The starting design was an antibody Fv modelled against an antitoxin from Bacillota.

Target: MKRSDKERLKKIVATWESLKAEMHKRGITPELLLEDEFSQWAVTTPLYNIGEQVYQLSPEFKASYPEQPWNMVAGLRHRLVHDYDGINWSIIVEVLFEDMEPFVTAVNAILAGM

Starting design: VH: QVQLQESGPGLVKPSETLSLTCTVSGFYREVALYHWVRQAPGKGLEWLGVIFTLGKTNYNTPFTSRLTISVDTSKNQFSLKLSSVTAADTAVYYCARSDLLALAHWGQGTLVTVSS VL: EIVLTQSPDFQSVTPKEKVTITCRASQSVDAALHWYQQKPDQSPKLLIKHASSLESGIPSRFSGSGSGTDFTLTINSLEAEDAATYYCQQGYSDQLTFGQGTKLEIK

Structure prediction before any mutation:
Amino acid sequence: MKRSDKERLKKIVATWESLKAEMHKRGITPELLLEDEFSQWAVTTPLYNIGEQVYQLSPEFKASYPEQPWNMVAGLRHRLVHDYDGINWSIIVEVLFEDMEPFVTAVNAILAGM
Amino acid sequence: QVQLQESGPGLVKPSETLSLTCTVSGFYREVALYHWVRQAPGKGLEWLGVIFTLGKTNYNTPFTSRLTISVDTSKNQFSLKLSSVTAADTAVYYCARSDLLALAHWGQGTLVTVSS
Amino acid sequence: EIVLTQSPDFQSVTPKEKVTITCRASQSVDAALHWYQQKPDQSPKLLIKHASSLESGIPSRFSGSGSGTDFTLTINSLEAEDAATYYCQQGYSDQLTFGQGTKLEIK
């Protein structure tokens, strides 16, 4: 049975909040993520899951909120399959520390209006 | 709002090193990706490379032997050095900041002429 | 290297017309395709990011579509100020590339 768009948005929020709390608890910093494989592994699955949930949101729903970066977030699935180049992890660090919180804040605002 | 401004010599002799600095004002992000892009007169845009705030770089493949990009976060600056220049390196040089590799913020550009 | 091929190279257009510019990638870039406008003696300006997302401050007559290898920039009801060169750019690979550009002139 397919999840509703509302349930997918709730999953995005829950996954992000859990990841953010774990990163804080373990002292995961931008510097650590660039160099440390265990830190990289720890963030990979939660981010991939967030990207997959966004990918699976219905086109009709995404068209209702065209200002949100749905394509960018869904694209995380592809960026996380590469494990060899510094630009890939520089992008993931940017997402984790600069882009994801504004996105999830907007998702919470959408949920509040549902 | 972030603003970027290129600076450096407008004239460089062949075989010497082209050196430019980009000064970032309104810088608020802890981490960012900064790029150099150039445009030869009458030609299209050519990406040269990127530096992450913490020093990781990636260069356009043909430039890997001649190009160095560096960052000084204490001065909100990053720089370009392109060694062994020829007339083919004459171009307008832009610095830019990306948001997930979409180049959302550009400097005004600076013309560098390679001539004797 | 991911090659981006734009079409047409040049187009002379009348105000109020609908204008379509295409960009074809030599391999899939998913939605990591961005569009820029460059007027003479100016820096490029980001118009459309991630294939279809309109950048803040850009007029709604601009739109983008596509994914994978085939992308389109549309200017619905061209204004005289839209005379410029337009570039696509992919940010899918770690080797960023631009299309060759499409120059629009007003008749």
């Amino acid at each position: 049975m397919k999840r509703s768009d509302k349930e997918r948005l709730k999953k995005i929020v829950a996954t992000w909040e859990s990841l953010k709390a774990e990163m804080h608890k373990r002292g995961i910093t931008p510097e650590l993520l660039l160099e440390d494989e265990f830190s990289q592994w720890a963030v990979t699955t939660p981010l991939y899951n967030i990207g997959e949930q966004v990918y699976q949101l219905s086109p009709e729903f995404k068209a209702s909120y065209p200002e949100q970066p749905w394509n960018m977030v869904a694209g995380l699935r592809h960026r996380l399959v590469h494990d060899y180049d510094g630009i890939n992890w520089s992008i993931i660090v940017e997402v984790l520390f600069e882009d994801m919180e504004p996105f999830v804040t907007a998702v919470n605002a959408i949920l509040a209006g549902m | 709002q972030v603003q970027l401004q290129e600076s450096g010599p407008g004239l460089v002799k062949p075989s010497e090193t082209l050196s430019l600095t980009c000064t970032v004002s309104g810088f608020y992000r802890e981490v960012a990706l900064y790029h150099w892009v150039r445009q030869a007169p009458g030609k299209g845009l050519e990406w040269l490379g990127v530096i992450f705030t913490l020093g990781k770089t990636n260069y356009n493949t043909p430039f890997t032997s001649r190009l160095t990009i560096s960052v000084d976060t204490s001065k909100n600056q990053f720089s370009l050095k392109l060694s062994s220049v020829t007339a083919a390196d004459t171009a307008v040089y832009y610095c830019a900041r990306s948001d997930l590799l979409a180049l959302a913020h550009w400097g005004q550009g600076t013309l560098v002429t390679v001539s004797s | 290297e991911i090659v981006l091929t734009q079409s047409p190279d040049f187009q002379s257009v009348t105000p109020k017309e609908k204008v379509t510019i295409t960009c074809r990638a030599s391999q899939s870039v998913d939605a990591a395709l961005h569009w820029y406008q460059q007027k003479p003696d100016q820096s490029p300006k980001l118009l459309i990011k991630h294939a279809s997302s309109l950048e803040s401050g850009i007029p709604s007559r601009f739109s983008g579509s596509g994914s994978g290898t085939d992308f389109t920039l549309t200017i619905n009801s061209l204004e005289a100020e839209d005379a410029a060169t337009y570039y696509c750019q992919q940010g899918y690979s770690d080797q960023l590339t631009f299309g060759q550009g499409t120059k629009l002139e007003i008749k």

Binder residues are marked HC (heavy chain) or LC (light chain), and unmarked residues are the target's. Numbering runs sequentially along each chain. All structures and outcomes here were computed, and none was measured at the bench.

The heavy chain lay across the target's helices. Its first loop reached E94, E98 and D99, its second covered L34 and its surroundings, and its third met M72, I91 and V95. The light chain sat alongside, touching N71, H78 and R79.

## Candidate 1: HC R29K

HC R29, in CDR-H1, formed salt bridges with E94, E98 and D99. After the change to lysine, the interface was predicted to be far less stable. No reliable pose emerged. Lysine kept the charge, so arginine's broad, forked tip may have been needed to engage several acids at once.

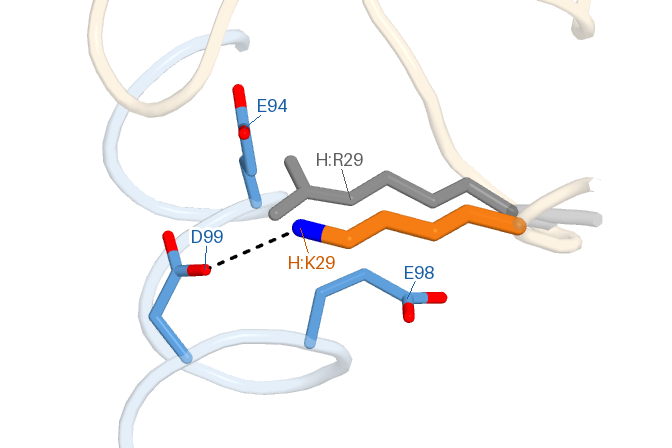
HC R29K near E94, E98 and D99, with the old side chain gray, the new one orange and target residues blue. Each close-up shows one of several predicted models, with close polar atoms joined by dashes; a bond that most other predictions lack is treated as absent in the text.

## Candidate 2: HC L100Q

HC L100, in CDR-H3, rested against M72 and V95. Introduced into the working design, glutamine produced a large loss in predicted binding. The Fv could not be placed with confidence, but a polar amide plausibly suited these hydrophobic partners poorly.

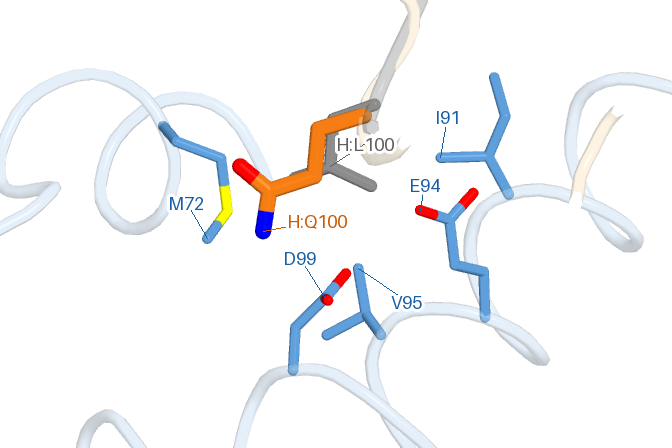
HC L100Q laid onto the earlier pose, near M72, I91 and V95.

## Candidate 3: HC L33F

HC L33, in CDR-H1, touched I87 and I91. With phenylalanine there, the modelled interaction was severely undermined. The binding geometry was uncertain. Since both residues are hydrophobic, the ring's size or shape was the likelier problem.

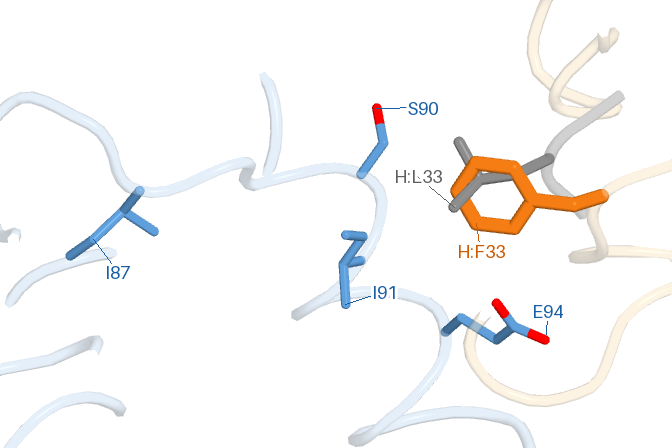
HC L33F beside I87, S90, I91 and E94.

## Candidate 4: HC R29S and LC D94Y

HC R29 bridged the three acids, while LC D94, in CDR-L3, lay against I87. Introducing serine and tyrosine sharply lowered the expected affinity. There was no dependable pose to inspect. Losing the salt bridges could have been enough, leaving the tyrosine's effect unknown.

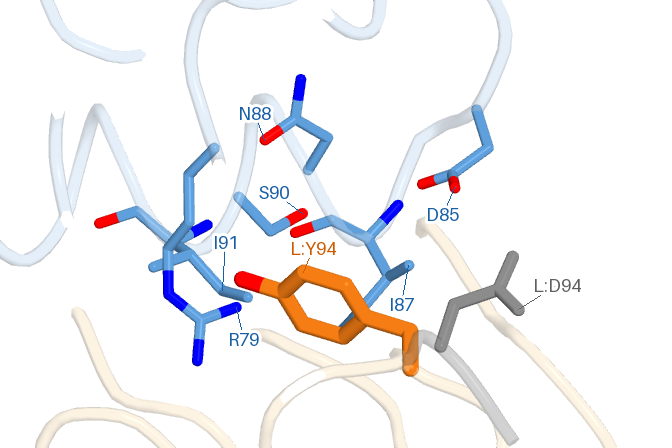
LC D94Y laid onto the earlier pose, near R79, D85 and I87.

## Candidate 5: HC L54R

HC L54, in CDR-H2, covered P30, E31 and L34. The arginine variant showed greatly reduced binding in the prediction. Its placement was unresolved. Despite the nearby acid, this patch probably preferred nonpolar packing to a long, charged side chain.

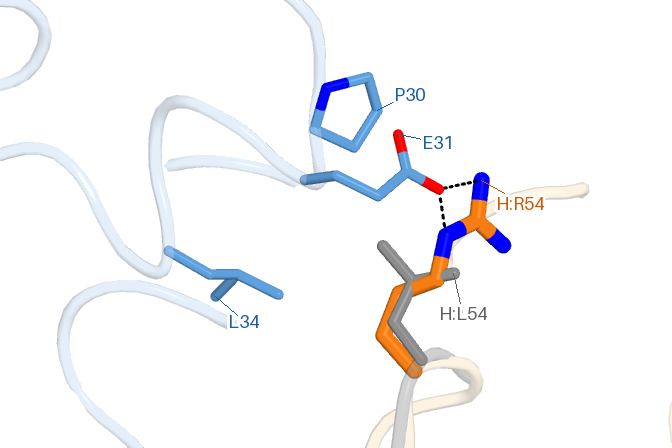
HC L54R beside P30, E31 and L34.

## Candidate 6: HC R29G and HC L33F

HC R29 held the acidic cluster, and HC L33 met I87 and I91. When glycine and phenylalanine replaced them, computed affinity fell steeply. No trustworthy contacts could be read. The phenylalanine had already fared badly alone, and glycine did not rescue it.

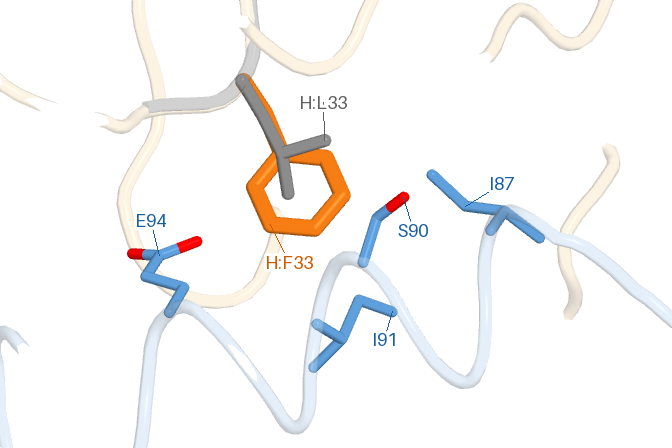
HC L33F laid onto the earlier pose, near I87 and I91.

## Candidate 7: HC V31Y

HC V31, in CDR-H1, touched P30, V93 and E98, with a backbone hydrogen bond to E98. With tyrosine, the interface was predicted to be far more stable, and this became the working design.

The new residue kept those contacts and reached F97, suggesting that the ring filled more of a hydrophobic patch. Elsewhere, LC Y92 gained contacts with R79 and D83, while CDR-H2 lost some packing against L34 and I87.

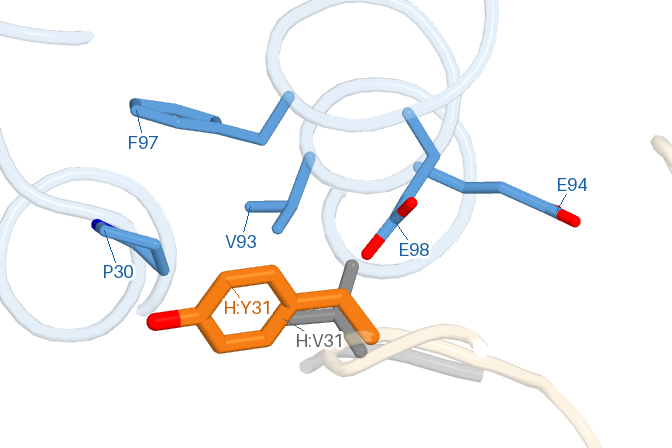
HC V31Y among P30, V93, F97 and E98.

## Candidate 8: HC R29V and HC L54I

HC R29 still paired with all three acids, and HC L54 covered P30, E31 and L34. In the working design, valine and isoleucine together produced a large loss in modelled binding. Valine only grazed E98, and isoleucine lost P30. The missing salt bridges were the likelier cause, though the isoleucine was not tested alone.

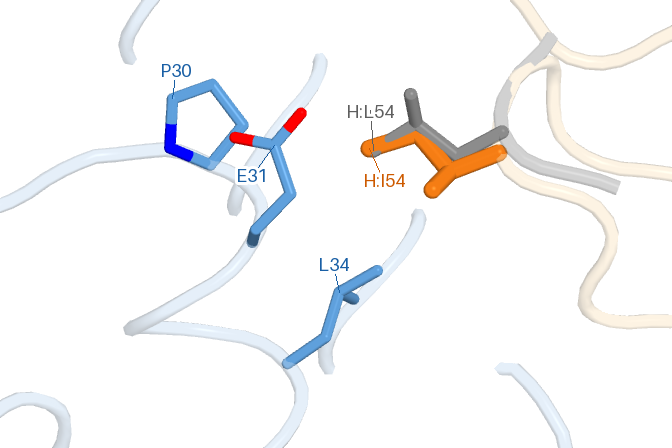
HC L54I beside P30, E31 and L34.

## Candidate 9: HC R29Y

Besides its salt bridges, HC R29 lay along E94 and E98. The change to tyrosine strongly undermined the predicted interaction. Tyrosine packed against E98 and hydrogen-bonded to D99, but neutral bulk and a hydroxyl apparently could not replace charge pairing.

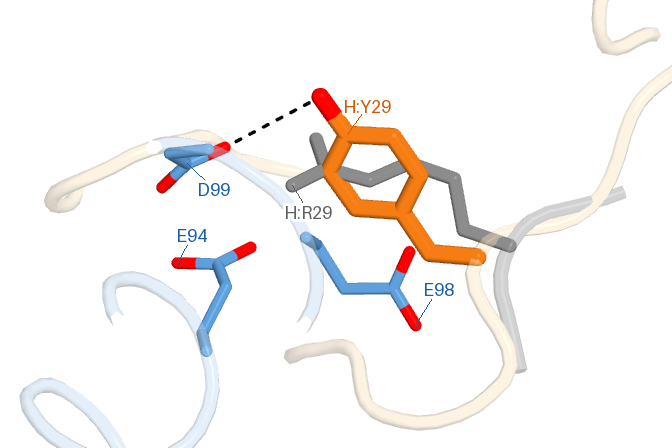
HC R29Y facing E94, E98 and D99.

## Candidate 10: LC S53L and LC D94T

LC S53, in CDR-L2, only brushed Q68, and LC D94 by now had no steady partner. Introducing leucine and threonine raised the predicted affinity, and both were carried forward.

Leucine settled against E67 and P69. Threonine touched I87 and hydrogen-bonded to D85, which HC N58 also engaged, although some packing was lost elsewhere. Wider coverage of the target loop and removal of an acid near D85 could each have helped, and their shares could not be separated.

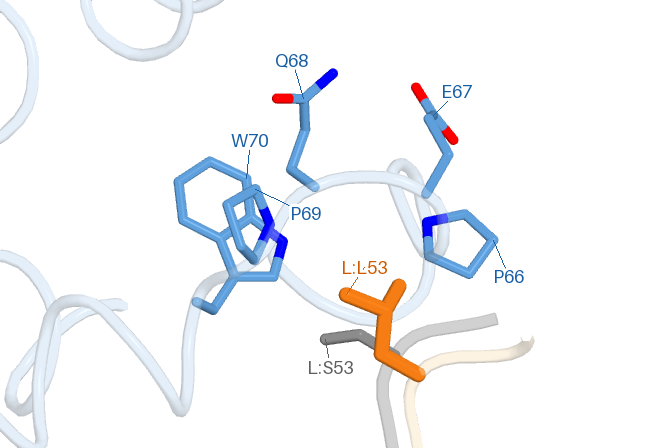
LC S53L alongside E67, Q68 and P69.

## Candidate 11: HC F52R and HC S98N

HC F52, in CDR-H2, contacted L34, S90 and V93, while HC S98, in CDR-H3, scarcely reached E94. The double variant showed reduced binding in the model. Arginine hydrogen-bonded to S90 and asparagine to E94, but the contact with V93 disappeared and HC N58 released D85. The new bonds seemingly did not repay those losses.

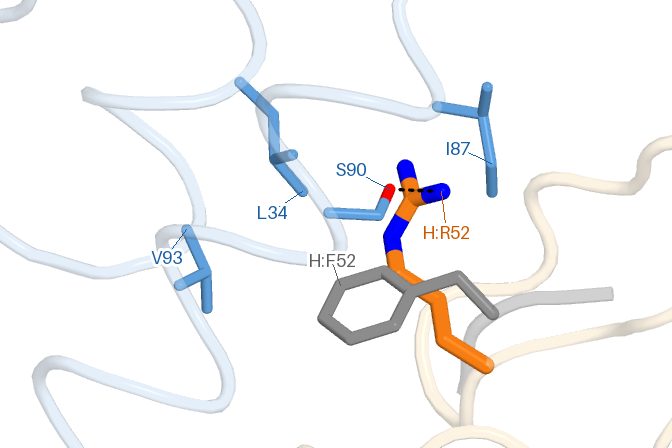
HC F52R among L34, I87, S90 and V93.

## Candidate 12: HC A32D and LC Y92T

HC A32, in CDR-H1, lightly touched E94, and LC Y92, in CDR-L3, leaned on H78. When aspartate and threonine went in, expected affinity fell sharply. Aspartate found no lasting partner, and threonine only skimmed R79 and Y84. An extra acid near E94, the missing ring, or both may have been responsible.

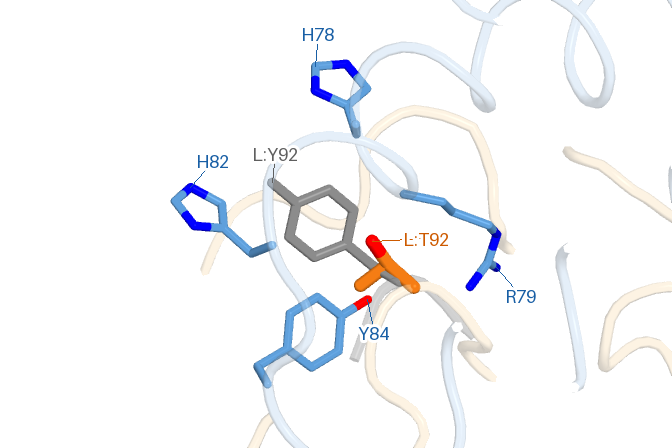
LC Y92T near H78, R79, H82 and Y84.

## Candidate 13: LC S52N

LC S52, in CDR-L2, made only marginal contact with N71. After the change to asparagine, the computed interface was more stable, and the change joined the working design. The longer side chain hydrogen-bonded to N71. With no other contacts shifting, that bond was the likely source of the gain.

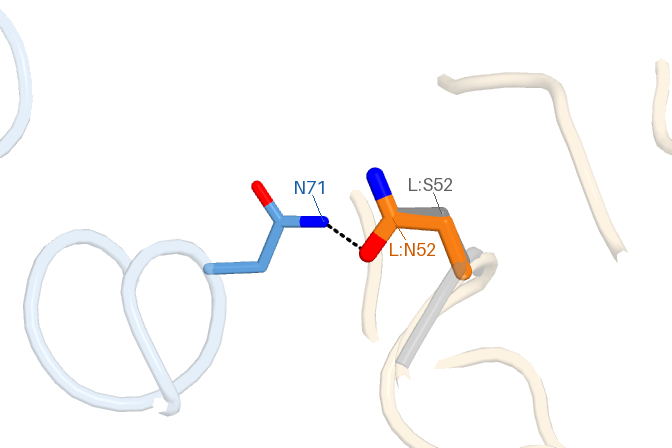
LC S52N beside N71.

## Candidate 14: HC Y31V

HC Y31 now lay against P30, F97 and E98. Put back into the working design, valine produced a loss in predicted binding. It kept P30 and E98, including the backbone bond, but missed F97, and HC N58 lost its bond to D85. This supported the idea that reaching F97 mattered.

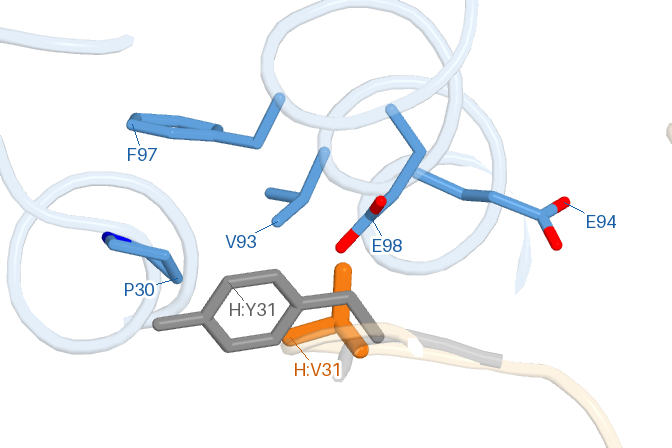
HC Y31V among P30, V93, F97 and E98.

## Candidate 15: HC F52L

The ring of HC F52 spanned L34, S90 and V93. With leucine in its place, the modelled interaction was undermined. Leucine retained L34 and S90 only, and the links from HC L33 to I87 and HC K56 to E35 vanished, as did the hydrogen bond from HC N58 to D85. Both replacements tried here lost V93, suggesting that the ring's shape helped seat the loop.

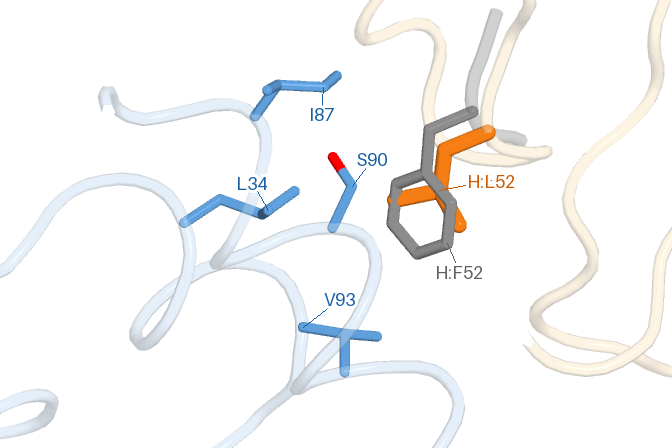
HC F52L among L34, I87, S90 and V93.

## Candidate 16: HC R29G

HC R29 remained paired with E94, E98 and D99. Introducing glycine alone greatly lowered the predicted affinity. Only a faint contact with E98 survived at that position, and HC N58 left D85. The gains made elsewhere apparently had not made the arginine dispensable.

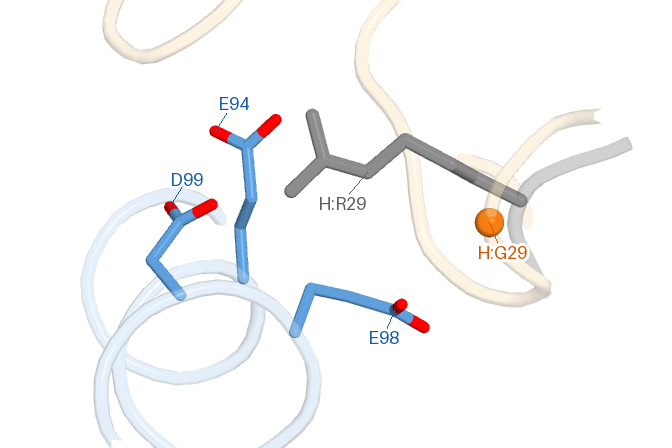
HC R29G facing E94, E98 and D99.

## The final design

Candidate 13 ranked best overall. It carried HC V31Y, LC S52N, LC S53L and LC D94T, had a confidently modelled interface, and was predicted to bind far better than the start.

Final design: VH: QVQLQESGPGLVKPSETLSLTCTVSGFYREYALYHWVRQAPGKGLEWLGVIFTLGKTNYNTPFTSRLTISVDTSKNQFSLKLSSVTAADTAVYYCARSDLLALAHWGQGTLVTVSS VL: EIVLTQSPDFQSVTPKEKVTITCRASQSVDAALHWYQQKPDQSPKLLIKHANLLESGIPSRFSGSGSGTDFTLTINSLEAEDAATYYCQQGYSTQLTFGQGTKLEIK

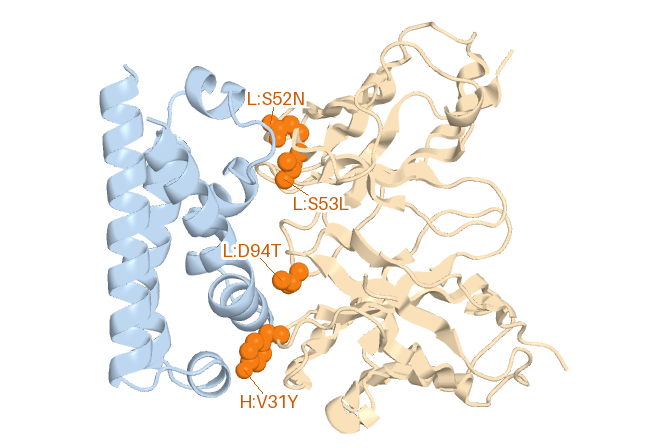
The final complex, with the target pale blue, the binder pale orange and side chains that differ from the start as orange spheres.

## What this target wants

The predictions most consistently favored arginine at HC 29, facing E94, E98 and D99. Every candidate lacking it fared far worse, even with lysine. Nearby, they favored hydrophobic side chains of particular shapes: tyrosine at HC 31 reaching F97, phenylalanine at HC 52 reaching V93, and leucines at HC 33, HC 54 and HC 100.

On the light chain, they favored asparagine at LC 52 for its bond to N71. Leucine at LC 53 against P69 and threonine at LC 94 beside D85 were favored as a pair.

The predictions argued against polar or charged replacements at the hydrophobic contacts, a bulky ring at HC 33, and an acid at HC 32 combined with loss of the LC Y92 ring. New hydrogen bonds accompanied gains where the old residue had made little contact, but did not rescue candidates that gave up the arginine's salt bridges or a well-seated ring.